# Substitutions in a nanobody against ADP-ribosylation/crystallin J1

Target, bacterial ADP-ribosylation/crystallin J1: MNTKTLYRPVGPRELKLIEESGWKAFPPRLPEQPIFYPVMNEEYAIQIARDWNVAASGSGFVTRFDVDAEFLIRYGEQVVGGNVHRELWVPAEELEEFNRHIVGSIEVTQSFFPSPEGAEQQSPGQATKERSPGEEVKDG

Starting nanobody, numbered sequentially: QVQLQESGGGLVQAGGSLRLSCVASGRTLSDYIKVWFRQAPGKERKFVAAIKGGSKLYAESVKGRFTISRDNAKNTVHLQMNSLKPEDTAVYYCHSSRRYFRESYWGKGTQVTVSS

All structures and binding outcomes described here were computed, not measured.

(1) The starting nanobody, the initial template, received A50K and R102L. Ala50 in CDR2 had contacted target Trp89, while Arg102 in CDR3 had formed a salt bridge with target Glu32 and touched Glu130. Predicted binding worsened sharply. The nanobody could not be placed reliably, and neither substitution could be blamed alone.

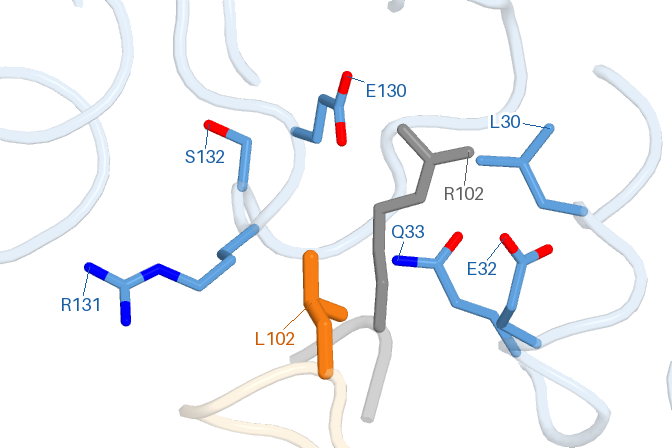
R102L, overlaid on the template's pose near target Glu32 and Glu130, with the old side chain gray, the new one orange and target residues blue. The close-ups each come from a single predicted structure, whose polar contacts are dashed; the discussion ignores those that don't recur across predictions.

(2) L57T replaced a CDR2 leucine lying against target Tyr75, Trp89 and Pro91. Introducing it produced no appreciable shift in predicted binding. Threonine retained only Trp89, suggesting that leucine's other contacts contributed little. The template was unchanged.

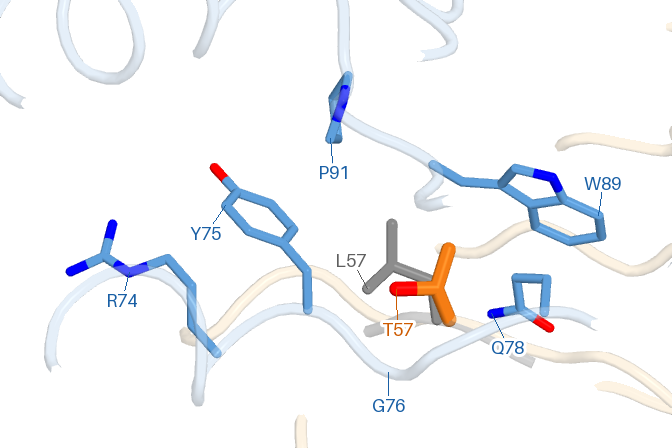
L57T beside target Tyr75, Trp89 and Pro91.

(3) I33R and Y100R were combined. Ile33 in CDR1 had touched target Trp89, and Tyr100 in CDR3 had touched target Ile48 and Pro133. Computed affinity was far lower than the template's. No dependable pose emerged; charge near hydrophobic surfaces may have been costly, but the two effects were not separated.

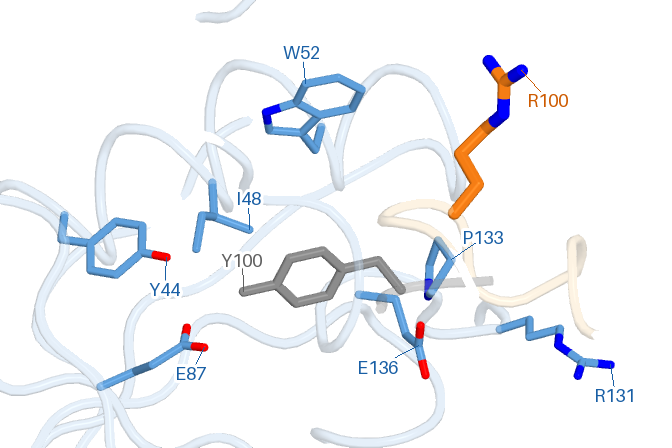
Y100R with target Tyr44, Ile48 and Pro133.

(4) F101I removed a CDR3 ring that rested on target Trp52. The prediction rated it inconsequential, and it was not retained. Isoleucine only grazed Trp52, and binder Arg102 lost its salt bridge to target Glu32, so neither interaction appeared essential.

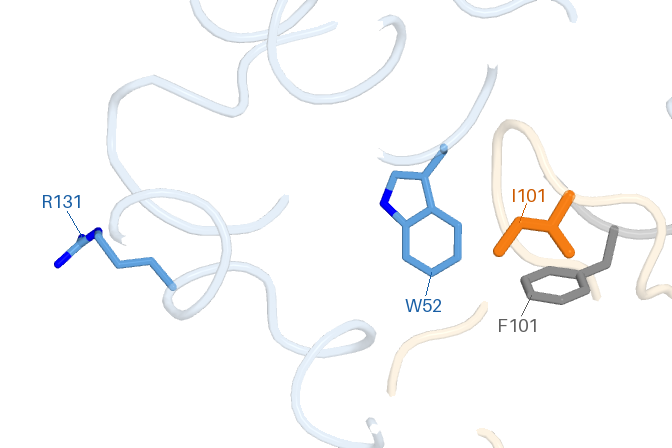
F101I near target Trp52 and Arg131.

(5) I51L altered a CDR2 residue in marginal contact with target Trp89. Predicted binding held, and the template stayed. Leucine was equally peripheral, which probably explained the tolerance.

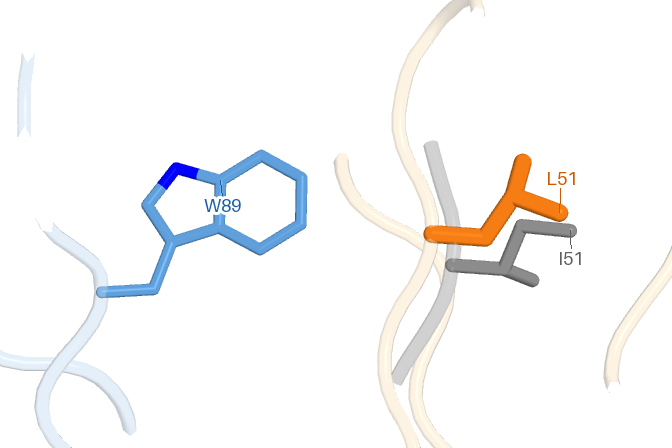
I51L near target Trp89.

(6) R99Y replaced a CDR3 arginine that lay against target Tyr37, hydrogen-bonded to Tyr44 and formed a salt bridge with Glu87. The result was a decline in modelled binding. Tyrosine kept the Tyr37 contact and bonded to target Arg8, but the links to Tyr44 and Glu87 disappeared, as did binder Arg102's salt bridge. A neutral ring apparently could not replace the charge pairing with Glu87.

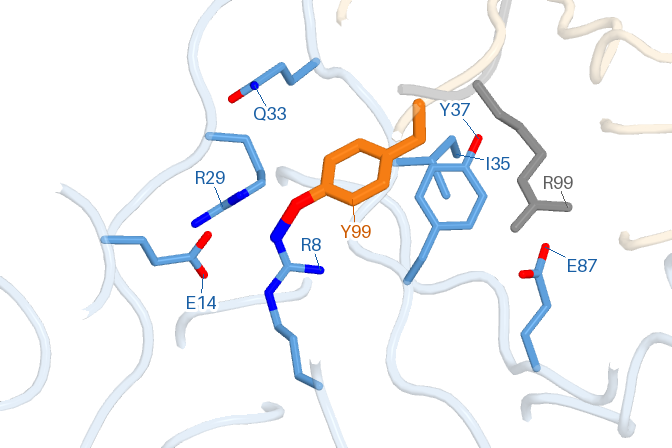
R99Y with target Arg8, Tyr37 and Glu87.

(7) K52Y changed a CDR2 lysine that contacted target Trp89. Predicted affinity was higher, and this design became the template. Tyr52 reached both Val80 and Trp89, a hydrophobic target patch that probably suited a ring better than a flexible, charged chain. Binder Ile33 and Tyr100 also gained contact with target Tyr37, and Tyr100 hydrogen-bonded to target Glu87.

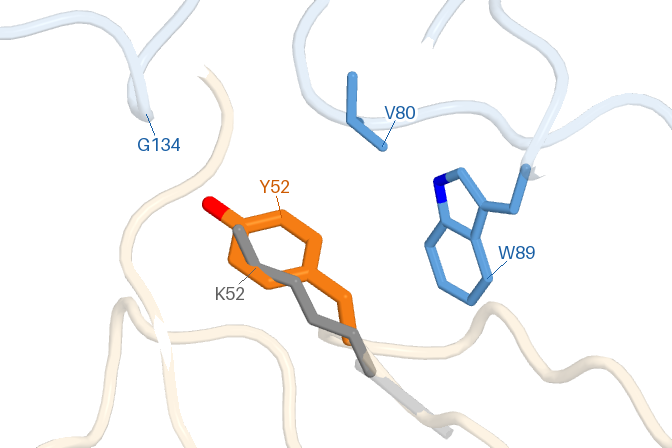
K52Y beside target Val80 and Trp89.

(8) F101S put a small polar residue in place of the ring contacting target Trp52. The computed verdict was neutral, and Phe101 was kept. Serine merely brushed target Glu32 and Gln33, again implying that the ring was dispensable.

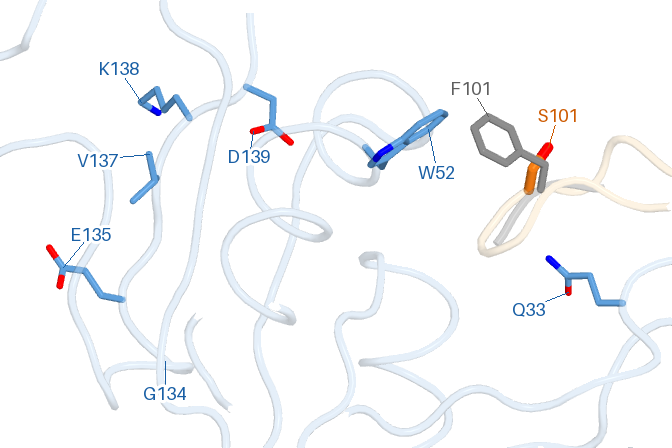
F101S with target Gln33 and Trp52.

(9) S55T was paired with R99S. Ser55 in CDR2 had hydrogen-bonded to target Gln78 and the Val79 backbone and touched Trp89; Arg99 had engaged target Tyr37, Tyr44, Val80 and Glu87. Predicted binding worsened greatly, and no reliable pose was found. Losing Arg99 was a plausible cause, given design 6, although S55T may have contributed.

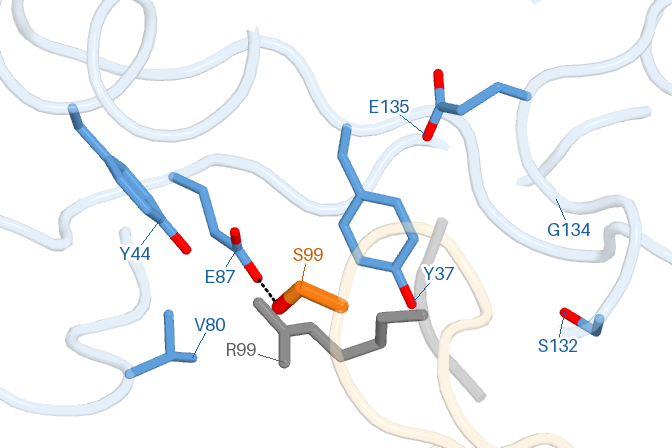
R99S with target Tyr37, Tyr44, Val80 and Glu87.

(10) L57R replaced the leucine that now touched target Trp89 and Pro91. It brought an improvement in predicted binding and joined the template. Arg57 lay against target Tyr75 and Trp89, while binder framework residue Trp106 gained contact with target Pro34 and a hydrogen bond to the Pro31 backbone. Arginine's long, cationic side chain may have suited the aromatic rings better than leucine or threonine did.

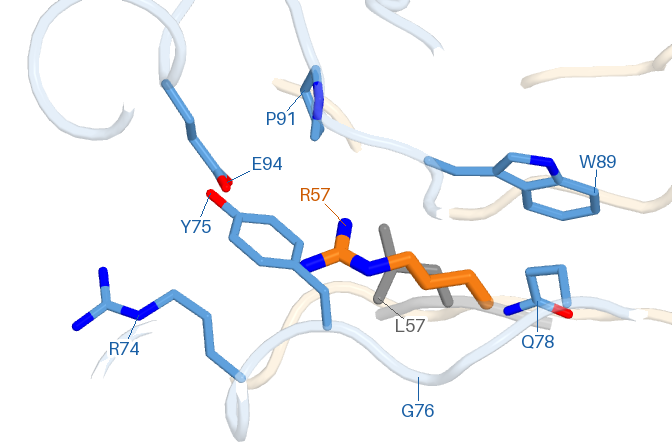
L57R among target Tyr75, Trp89 and Pro91.

(11) K56R and F101Y were made together. The backbone of Lys56 in CDR2 had bonded to target Gln78, and Phe101 had contacted target Trp52. Expected affinity was similar to that of the template, which was kept. The pose shifted, Arg56 preserved the backbone bond, and Tyr101 hydrogen-bonded to target Trp52 and, through its backbone, Gln33. The added bonds brought no evident benefit.

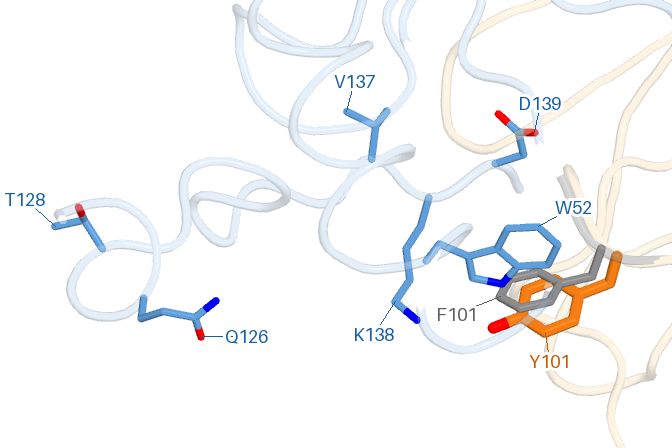
F101Y near target Trp52.

(12) Y100P replaced the tyrosine resting on target Tyr37 and Ile48. The prediction rated it strongly detrimental. Proline kept only Ile48, the pose moved, and binder Ser55 and Trp106 lost their hydrogen bonds to the target backbone. Proline's restricted geometry probably distorted CDR3.

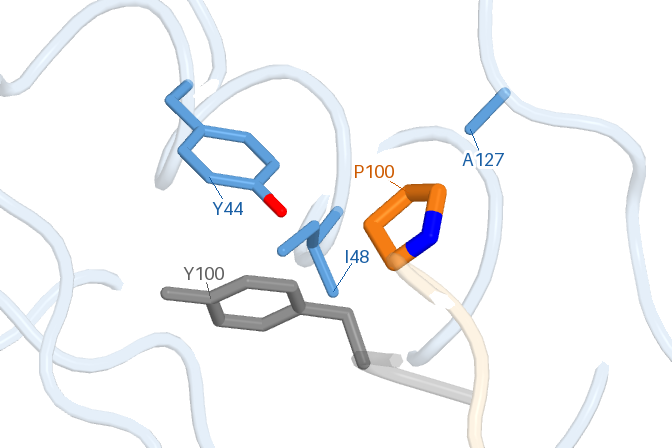
Y100P near target Tyr44 and Ile48, with the template overlaid on the new pose.

(13) Y100R and F101M replaced adjacent rings, the first contacting target Tyr37 and Ile48 and the second Trp52. Modelled binding held, and the template stayed. Both new residues touched target Trp52; Arg100 also bonded to it through its backbone and reached target Gly134, perhaps offsetting the lost packing. This pointed to I33R as the likelier liability in design 3, although the backgrounds differed.

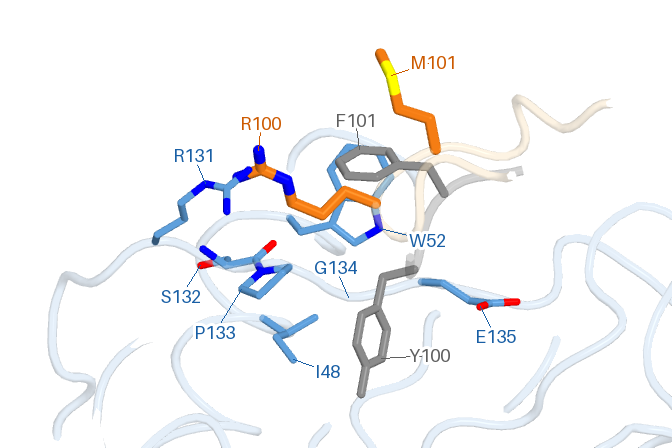
Y100R and F101M with target Ile48, Trp52 and Gly134.

(14) R102G and S104G removed two CDR3 side chains. Arg102 had touched target Leu30 and Gln33, close to the like-charged Arg13, and Ser104 had contacted target Glu32 and bonded to its backbone. The pair yielded an improvement in predicted binding and entered the template. Gly102 made a backbone hydrogen bond to target Gln33, while Gly104 scarcely reached Glu32. Binder Arg57 gained bonds to the backbones of target Arg74 and Trp89, and binder His95 met target Glu32. Reduced repulsion or a more flexible loop may have helped, but neither substitution was tested alone.

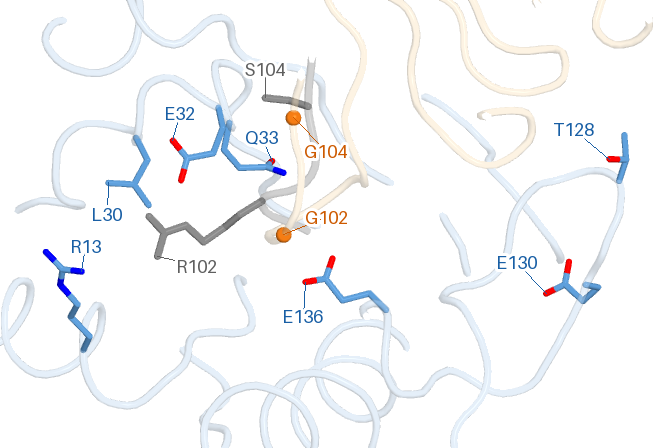
R102G and S104G with target Arg13, Leu30, Glu32 and Gln33.

(15) D31N neutralized a CDR1 residue with no consistent target contact. Predicted affinity resembled the template's, and the substitution was dropped. Asn31 only skimmed target Glu135, consistent with a peripheral role. Binder Arg57 lost its bond to target Arg74 without apparent cost.

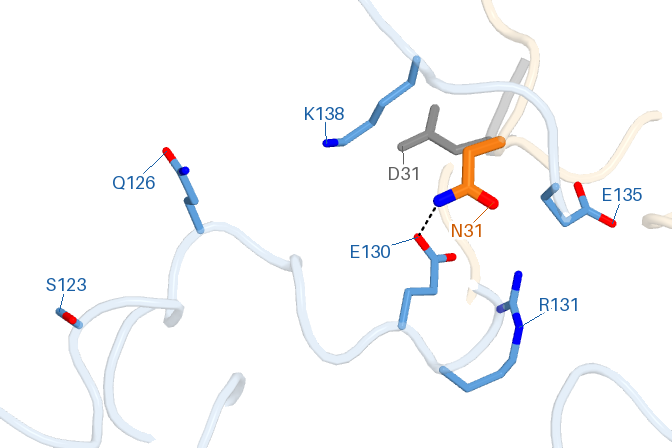
D31N near target Glu130 and Glu135.

(16) H95F replaced a CDR3 histidine lying against target Glu32 and Pro34. The computed verdict was detrimental. Phenylalanine kept both contacts, but hydrogen bonds from binder Arg57 to target Trp89 and from binder Arg98 to target Gln33 were lost. The larger, nonpolar ring may have disturbed how the loops were seated.

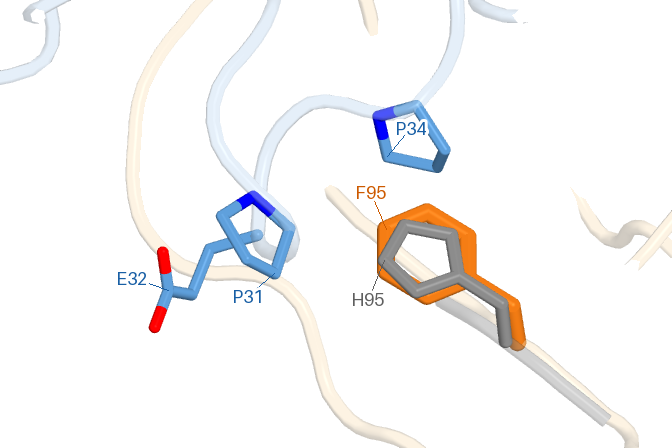
H95F beside target Pro31, Glu32 and Pro34.

(17) Y100A truncated a tyrosine that now contacted target Tyr37, Val39 and Ile48 and hydrogen-bonded to Tyr44 and Glu87. Predicted binding worsened. Alanine made only glancing contact with target Tyr37 and Trp52, and binder Arg98 lost its backbone bond to target Gln33. Together with designs 12 and 13, this suggested that the position needed a large side chain.

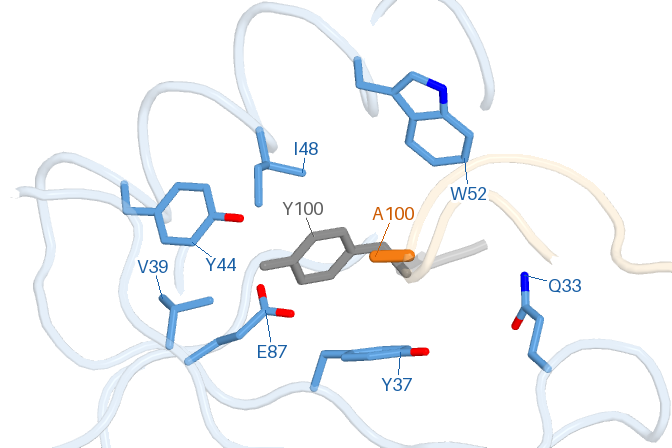
Y100A with target Tyr37, Val39, Tyr44, Ile48 and Glu87.

The best design carried K52Y, L57R, R102G and S104G. It was predicted to bind far better than the starting nanobody, with a confidently modelled interface.

Final nanobody: QVQLQESGGGLVQAGGSLRLSCVASGRTLSDYIKVWFRQAPGKERKFVAAIYGGSKRYAESVKGRFTISRDNAKNTVHLQMNSLKPEDTAVYYCHSSRRYFGEGYWGKGTQVTVSS

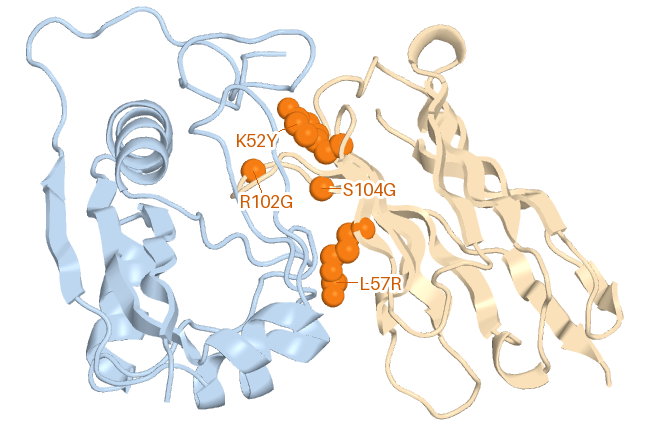
The final complex, with the target pale blue, the nanobody pale orange and the substituted side chains as orange spheres.

Overall, the predictions favored a binder that surrounded target Trp89 with Ile33, Ala50, Ser55, an aromatic residue at 52 and arginine at 57. In CDR3, they favored Arg99 paired with target Glu87, a large residue at 100 such as tyrosine against target Tyr37 and Ile48, histidine over phenylalanine at 95, and glycines jointly at 102 and 104. Binder framework residues Phe37, Phe47 and Trp106 contacted target prolines but were never varied, while positions 31, 51, 56 and 101 tolerated the substitutions tried. The predictions argued against removing Arg99, placing proline or alanine at 100 and, less certainly, putting long cationic side chains at 33 or 50.